# A nanobody against a Holophagaceae mRNA interferase

Target, an mRNA interferase from Holophagaceae: MTSDFQKCSRGEIWLLDWNPRRGSEQGGFRPGLIIQSDLGNHAEGARTTVVVPLTTQGRAYAFYVPIPKGKENGLPADSWANATQIFTVDKSRLTKRLGKATPVQMKALAEALSAVLDF

Starting nanobody, numbered sequentially along its chain: QVQLVESGGGLVQPGGRLRLSCAASGFTGDWDLMQWYRQSPGTERELVAAIRSQNGSTDYGDSVKGRFTISRDNAKTTVYLEMNSLKPEDTATYYCSAVYDYKRYWGRGTQVTVSS

Co-folded model of the target and the binder:
């Protein structure tokens, strides 16, 4: 017997399928960075998590947190977490774990999110 | 080149069982995710089940939870869907789908008909 829902943790970078219900061969397979707390991620029966998409086109924009390509994050290219784009996703959209952001990057992202949301 | 070939469909009575197979070839590494979808005429494709290569974790559609089980062989060349307690509502074409290297691939489908 296998788990009902994919296990995932805050700070992980996953390849996400942004169009899973339609099943289109065209689709946004792009990395996303999990920002939901592990209290939420690991809750019994939790179907969803919260992610910020990673983009390669973020250099000049406010609230973009750099996540350069590195061994531990599995990114195909230097990327940015766009703190203005916060998505709740069904865990079935998580296809493959690529790696993790560093604690420094997660702190920078938390600060960017707080500024965007005026906390 | 990636190819997915489904088999095991057929006609079965309500309450019956079937096992679908998806033979996967042409990957230069492991696929990332294998899924079963189904579709009846006039409807959108519906996710039935999924299994991940990395850790074997699964997801199921609400309508099939507890009745269907997705699994894979040790070599990850075949993915199965065990279907129990079949209902007329399960009548559909069942498609295998793979996610590999940022792309989705589809099989041709196999027909399952549940009818007395």
């Amino acid at each position: 017997m296998t788990s009902d829902f994919q296990k995932c943790s805050r700070g992980e970078i996953w390849l996400l399928d942004w169009n899973p219900r339609r099943g289109s061969e065209q689709g946004g397979f792009r990395p996303g960075l999990i920002i939901q707390s592990d209290l939420g991620n690991h809750a019994e029966g939790a179907r969803t998590t919260v992610v910020v998409p990673l983009t390669t086109q973020g250099r000049a924009y406010a609230f973009y947190v750099p996540i350069p390509k590195g061994k531990e994050n599995g990114l195909p290219a230097d990327s940015w977490a766009n703190a203005t784009q916060i998505f709740t996703v069904d865990k079935s959209r998580l296809t493959k774990r690529l790696g993790k952001a560093t604690p420094v990057q997660m702190k920078a992202l938390a600060e960017a999110l707080s500024a965007v949301l005026d906390f | 080149q990636v190819q997915l070939v489904e088999s095991g469909g057929g006609l079965v009575q309500p309450g019956g069982r079937l096992r679908l197979s998806c033979a996967a070839s042409g990957f230069t590494g492991d696929w990332d995710l294998m899924q079963w979808y189904r579709q009846s005429p006039g409807t959108e494709r519906e996710l039935v089940a999924a299994i991940r290569s990395q850790n074997g974790s699964t997801d199921y559609g609400d309508s099939v939870k507890g009745r269907f089980t997705i699994s894979r062989d040790n070599a990850k060349t075949t993915v199965y869907l065990e279907m129990n307690s079949l209902k007329p509502e399960d009548t559909a074409t069942y498609y295998c789908s793979a996610v590999y290297d940022y792309k989705r691939y589809w099989g041709r489908g196999t027909q399952v008909t549940v009818s007395s």

All structures and binding effects described here come from computed models of the complex, not from measurement.

## The edge of CDR2

The first variant, T58I/K103T, is predicted to be harmless, with no gain either. The nanobody's Thr58, in CDR2, only grazes target Ser3 and Asp4, and isoleucine keeps just the faint contact with Asp4. In CDR3, Lys103 brushes target Phe29, as does the threonine that replaces it. Side chains this peripheral probably have little to gain or lose from a change in polarity or charge. The starting sequence remains the working design.

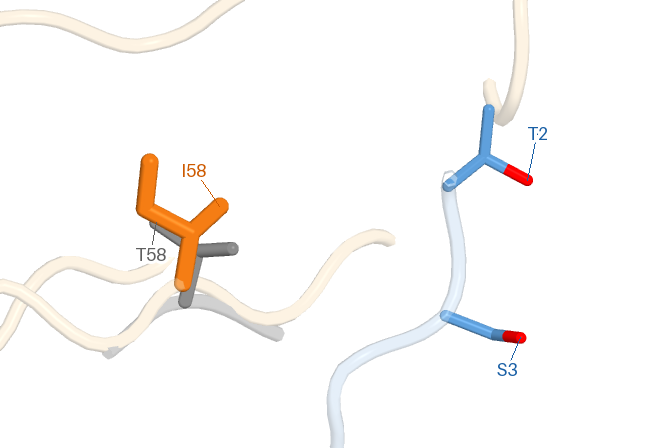
T58I beside target Thr2 and Ser3, with the old side chain in gray, the new one in orange and the target's residues in blue. These views use one predicted model apiece and draw its polar contacts as dashes; some don't hold up in repeat predictions, and the text doesn't count them.

With T58S, the modelled interaction stays about the same. Serine lacks threonine's methyl group but lies just as lightly against target Ser3 and Asp4. A hydrogen bond from nanobody Asn55 to target Gln6 disappears at no evident cost. The mutation is not kept.

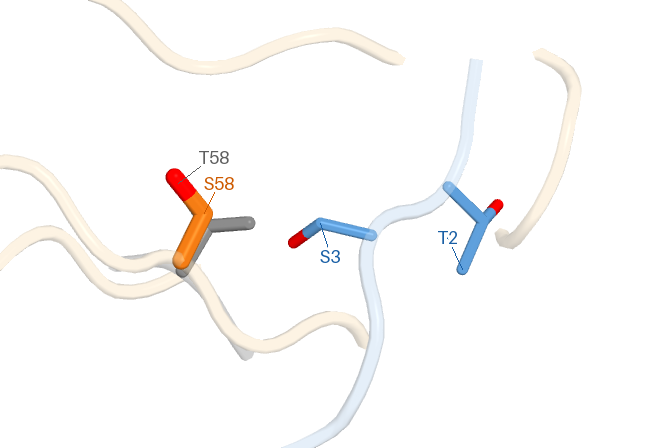
T58S with target Thr2 and Ser3.

## CDR1 and CDR3

M34V, in CDR1, is predicted to strengthen binding. Neither methionine nor valine makes a steady contact with the target, and this position usually points into a nanobody's core. The pose shifts, however. Nanobody Leu33, Ala50 and Arg52 now pack against Phe5 in the target's N-terminal helix, while target Gln6 loses its packing with Arg52 and its hydrogen bonds with Asn55 and Ser57.

The smaller, branched side chain may let the loops settle differently, trading exposed polar contacts for burial of an aromatic ring. Such hydrogen bonds are often worth little because water can replace them. This variant becomes the working design.

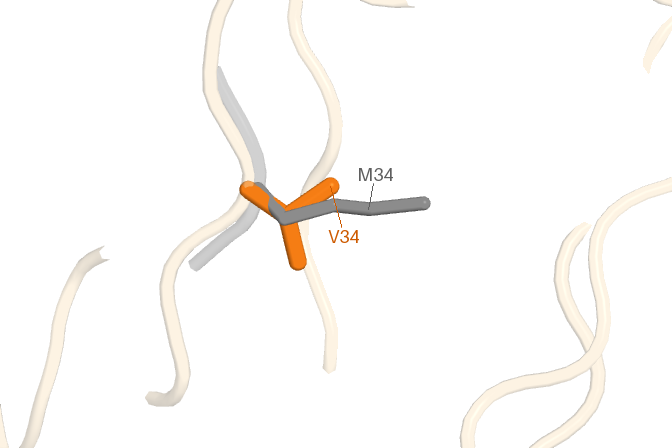
M34V, with no target residue near enough to be drawn.

T58V/Y102K is expected to reduce affinity. In the shifted pose, the backbone of nanobody Thr58 hydrogen-bonds to target Ser3, whereas Val58 only skims Ser3 and Phe5. In CDR3, Tyr102 rests on Leu15 and Phe29, a hydrophobic patch on the target's strands. Lysine reaches both, but offers a flexible, charged chain in place of a flat ring.

The pose moves again. Nanobody Tyr60 gains a backbone hydrogen bond to target Arg47, but Leu33 and Ala50 leave target Phe5, and Arg52 leaves target Trp14. Losing the ring is a plausible cause, though the two mutations cannot be separated here. Both are discarded.

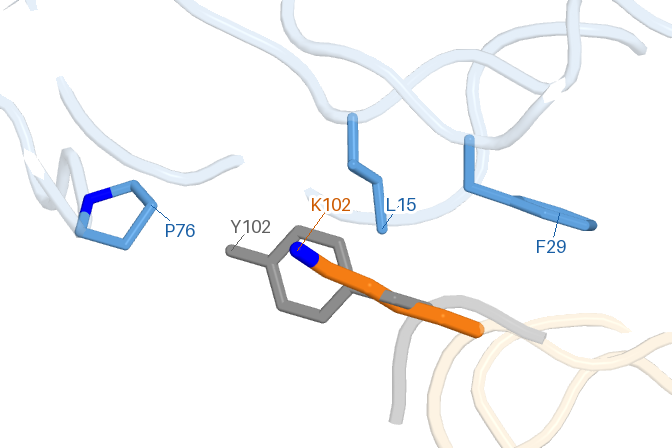
Y102K with target Leu15, Phe29 and Pro76.

The modelled interaction gets much weaker with Y102L. Leucine still packs on target Leu15 but no longer on Phe29. As the pose shifts, nanobody Arg52 gains a hydrogen bond to target Gln6, while Asp59 loses its own bond to that residue and Ser57 comes away from target Asp4. Hydrophobicity alone is evidently not enough at position 102, where the reach and flat face of an aromatic ring seem to matter. Tyr102 stays.

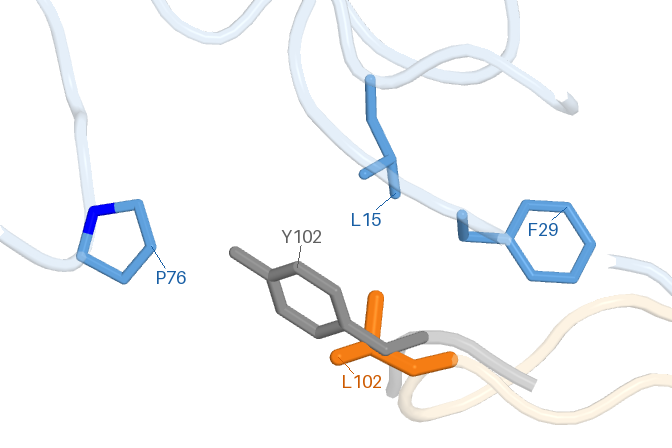
Y102L with target Leu15, Phe29 and Pro76.

## CDR2 and CDR3

T58H is predicted to be neutral. Histidine makes the same backbone hydrogen bond to target Ser3 as threonine. A bond made by the main chain need not depend on the side chain, which fits the tolerance of this position so far. The working design keeps Thr58.

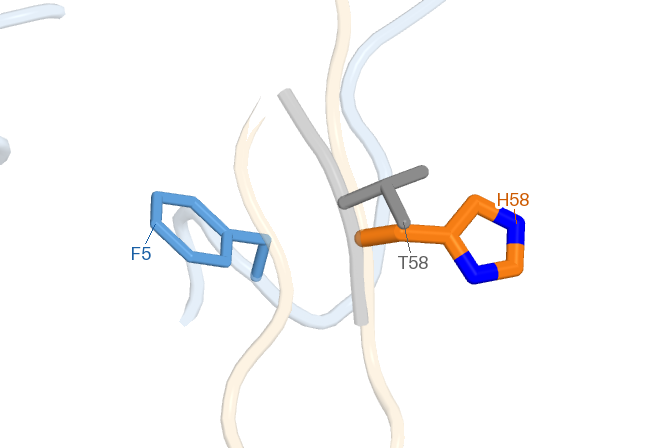
T58H with target Phe5.

One residue along, D59S is predicted to weaken binding severely. Nanobody Asp59 packs against target Phe5 and hydrogen-bonds to Gln6. With serine, the model finds no reliable placement for the nanobody, so there are no new contacts to compare. A shorter, uncharged side chain may be unable to hold this part of the helix. The mutation is dropped.

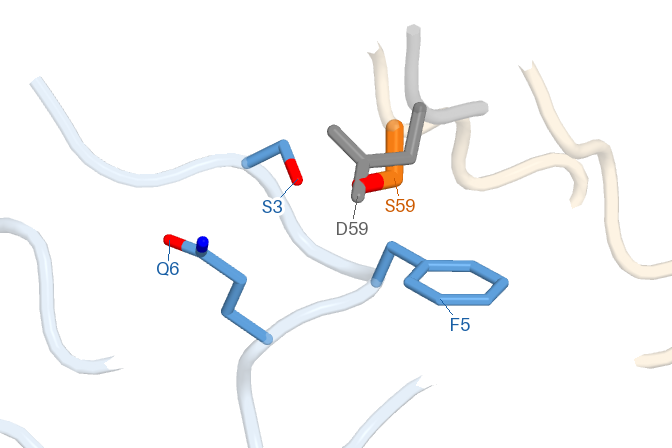
D59S with target Ser3, Phe5 and Gln6.

The CDR3 pair V99A/Y102F is expected to enhance affinity. Alanine packs on target Phe29 and Thr95 just as valine does, and phenylalanine preserves the aromatic contact with Leu15 and Phe29. Elsewhere, nanobody Arg52 loses a hydrogen bond to the backbone of target Thr95.

The contacts do not explain the gain. A smaller residue at 99 might let the surfaces sit closer, but this variant alone cannot show which mutation helps. Both join M34V in the working design.

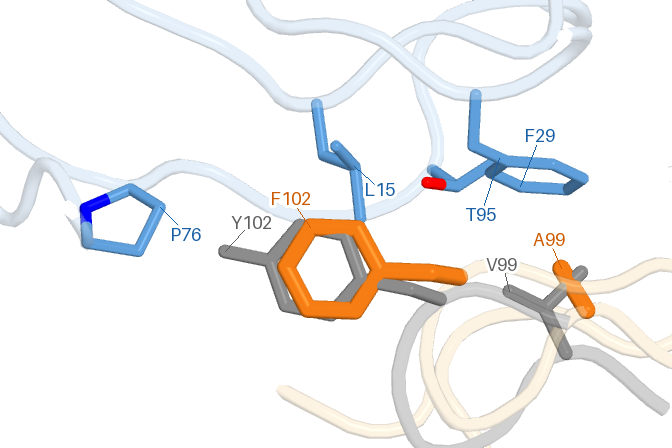
V99A/Y102F with target Leu15, Phe29, Pro76 and Thr95.

## Around the target's N-terminal helix

D59L/Y105R is predicted to be very harmful. In the working design, nanobody Asp59 now forms a salt bridge with target Arg47, besides its contacts with Phe5 and Gln6. Tyr105, in CDR3, has only a glancing contact with target Ser24. The variant yields no dependable pose. Leucine can make neither a salt bridge nor a side-chain hydrogen bond, which makes it the likelier culprit, but Arg105 may contribute. Neither is retained.

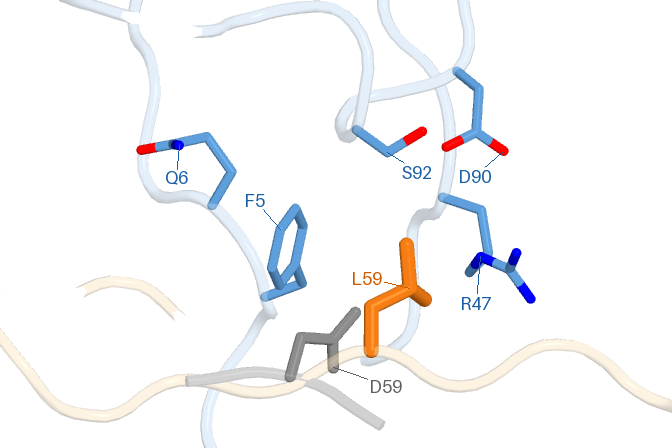
D59L with target Phe5, Gln6, Arg47, Asp90 and Ser92.

T58Y/D59L is also predicted to weaken binding, though less sharply. Where nanobody Thr58 only brushes target Phe5, tyrosine packs on Met1 and Ser3 and makes a backbone hydrogen bond to Ser3. Leu59 packs on target Phe5 and Gln6, but the hydrogen bond to Gln6 and the salt bridge to Arg47 are gone. Extra contact at the end of the target's chain apparently fails to make up for those polar interactions. The working design is unchanged.

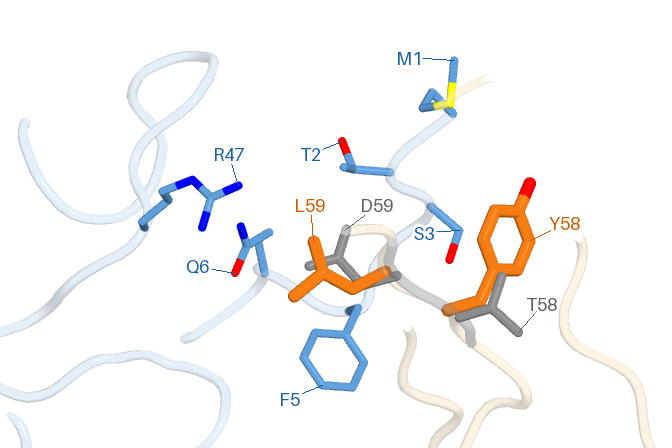
T58Y/D59L with target Met1, Ser3, Phe5, Gln6 and Arg47.

For D32T/N55D, the modelled interaction gets far weaker. Nanobody Asp32, in CDR1, packs against target Lys96, while Asn55, in CDR2, is barely in contact with target Asp4. The variant cannot be placed on the target with confidence. It removes a negative charge beside a lysine and adds one near an aspartate, and either change could be unfavorable. Both mutations are set aside.

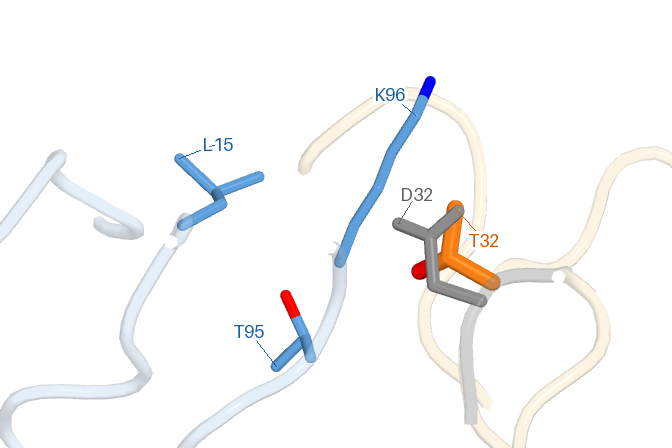
D32T with target Leu15, Thr95 and Lys96.

D59E is expected to reduce affinity greatly. Glutamate keeps the packing on target Phe5, the hydrogen bond to Gln6 and the salt bridge to Arg47, and even adds packing on Gln6. The only contact lost is farther along CDR2, between nanobody Gln54 and target Arg97.

These contacts hardly account for so large a drop. The extra methylene may displace the loop or cost more to immobilize. Together with the serine and leucine variants, this suggests that position 59 needs both the charge and the length of aspartate, which stays.

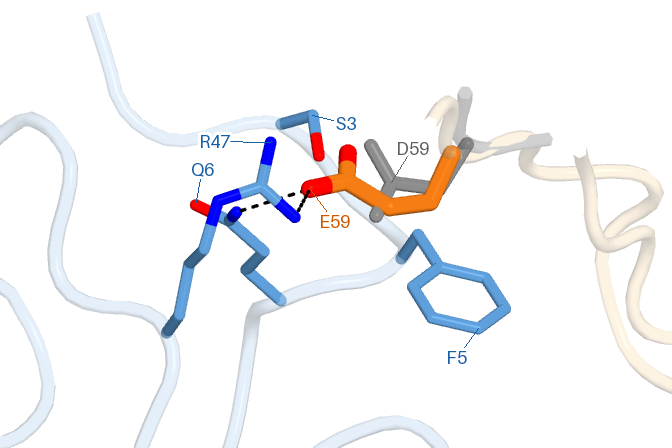
D59E with target Ser3, Phe5, Gln6 and Arg47.

N55R is predicted to weaken binding substantially. Arginine turns asparagine's faint contact with target Asp4 into packing and a salt bridge. Meanwhile, nanobody Gln54 loses its packing on target Arg97, and Ser57 loses its hydrogen bond to the backbone of target Phe5. An exposed ion pair may be poor compensation for disturbing the neighbors. Since the variant carrying Asp55 also fares badly, the loop may be best served by neutral asparagine, which is retained.

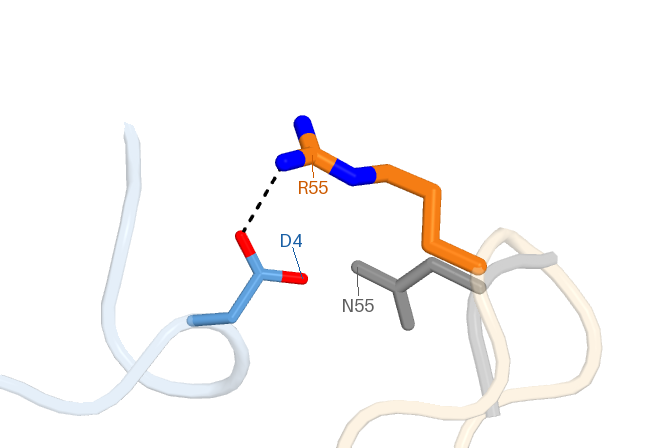
N55R with target Asp4.

L33W/S57L is predicted to be highly harmful. Nanobody Leu33 packs on both target Phe5 and Thr95, linking the helix to a strand. Ser57 lies against target Asp4 and Phe5 and hydrogen-bonds to the backbone of Phe5. No trustworthy pose emerges with the two larger residues. Tryptophan may crowd the space between helix and strand, and leucine lacks serine's hydroxyl, but their effects cannot be told apart. Neither is carried forward.

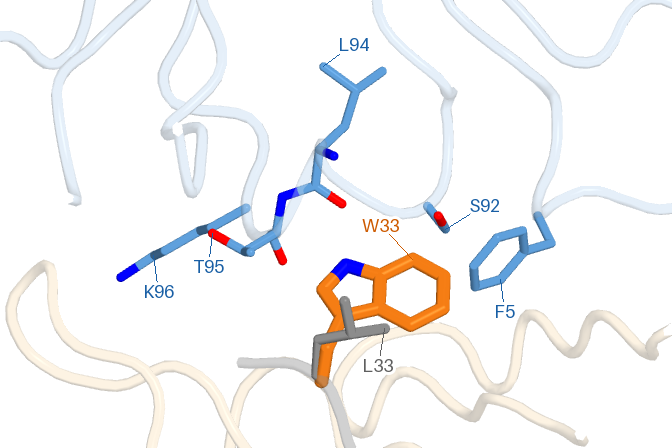
L33W, with the variant laid onto the earlier design's pose, beside target Phe5, Ser92, Leu94, Thr95 and Lys96.

The modelled interaction also gets much weaker with S57R alone. Arginine could in principle pair with target Asp4, but the model settles on no convincing complex. Both variants that enlarge nanobody Ser57 have this result, suggesting that a position so close to the target's backbone needs a small side chain. Serine remains.

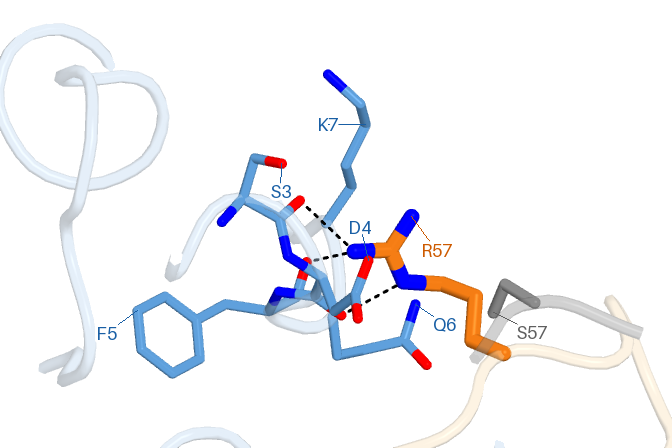
S57R with target Ser3, Asp4, Phe5, Gln6 and Lys7.

## Against the target's strands

F102Y, which restores the original CDR3 residue, is predicted to be helpful. Both rings pack on target Leu15 and Phe29, and no new hydrogen bond appears to explain the gain. The hydroxyl may simply suit a ring edge that is open to water.

This variant becomes the working design. It differs from the M34V design only by V99A, so the earlier benefit of V99A/Y102F can now be assigned to the alanine.

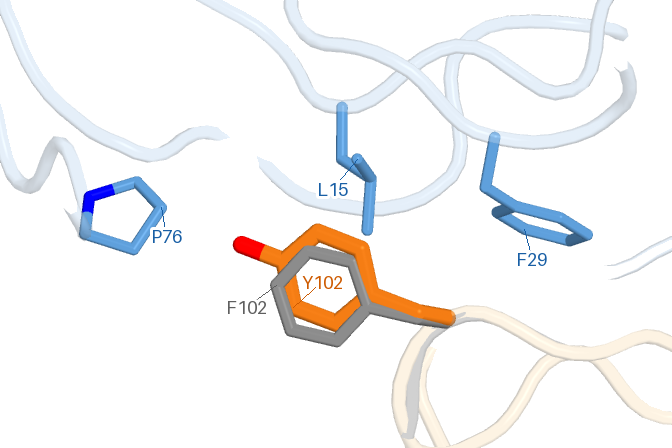
F102Y with target Leu15, Phe29 and Pro76.

D32S is expected to reduce affinity sharply. Nanobody Asp32 packs on target Thr95 and Lys96. Serine keeps the packing on Lys96 and hydrogen-bonds to the backbone of Thr95, but carries no charge. Although Asp32 makes a salt bridge with Lys96 in the starting model, it shows none in the working design, so the loss may reflect a looser electrostatic attraction. That reading also fits the variant containing D32T. Asp32 is kept.

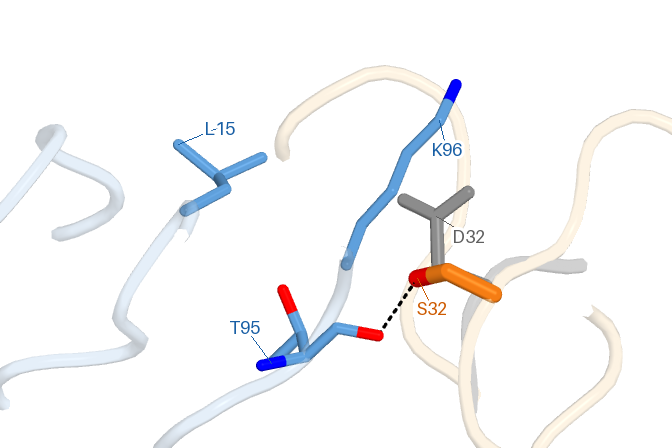
D32S with target Leu15, Thr95 and Lys96.

## The interface as a whole

The best design carries M34V/V99A. It has a confidently modelled interface and is predicted to bind much more strongly than the starting nanobody.

Its sequence: QVQLVESGGGLVQPGGRLRLSCAASGFTGDWDLVQWYRQSPGTERELVAAIRSQNGSTDYGDSVKGRFTISRDNAKTTVYLEMNSLKPEDTATYYCSAAYDYKRYWGRGTQVTVSS

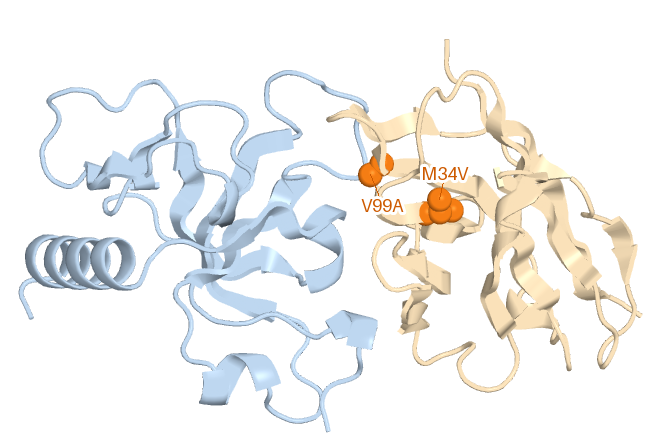
The final complex, with the target in pale blue, the nanobody in pale orange and the side chains that differ from the start as orange spheres.

The predictions favor a binder that surrounds target Phe5, here with Leu33, Ala50, Arg52, Ser57 and Asp59. Position 57 is best small and polar, and position 59 an aspartate that hydrogen-bonds to target Gln6. Three nanobody residues, never varied here, bond to the target's backbone: Arg52 to Phe5, Lys91 and Leu94, Gln54 to Arg97, and Gln35 to Ser92.

On the strands, the models favor an aromatic ring at 102, preferably tyrosine, over target Leu15 and Phe29, and a small alanine at 99 against Phe29 and Thr95. Nanobody Asp32 lies beside target Lys96, and Arg104 pairs with target Asp17. Behind the contact surface, valine is preferred to methionine at 34, while position 58 tolerates several side chains without benefit.

The changes to avoid, by these predictions, are removing the ring at 102, replacing Asp32 or Asp59 even with similar residues, enlarging Ser57, and placing arginine at 55 to reach target Asp4. An added salt bridge or hydrogen bond at the margins appears to matter less than preserving the close fit around target Phe5 and Phe29.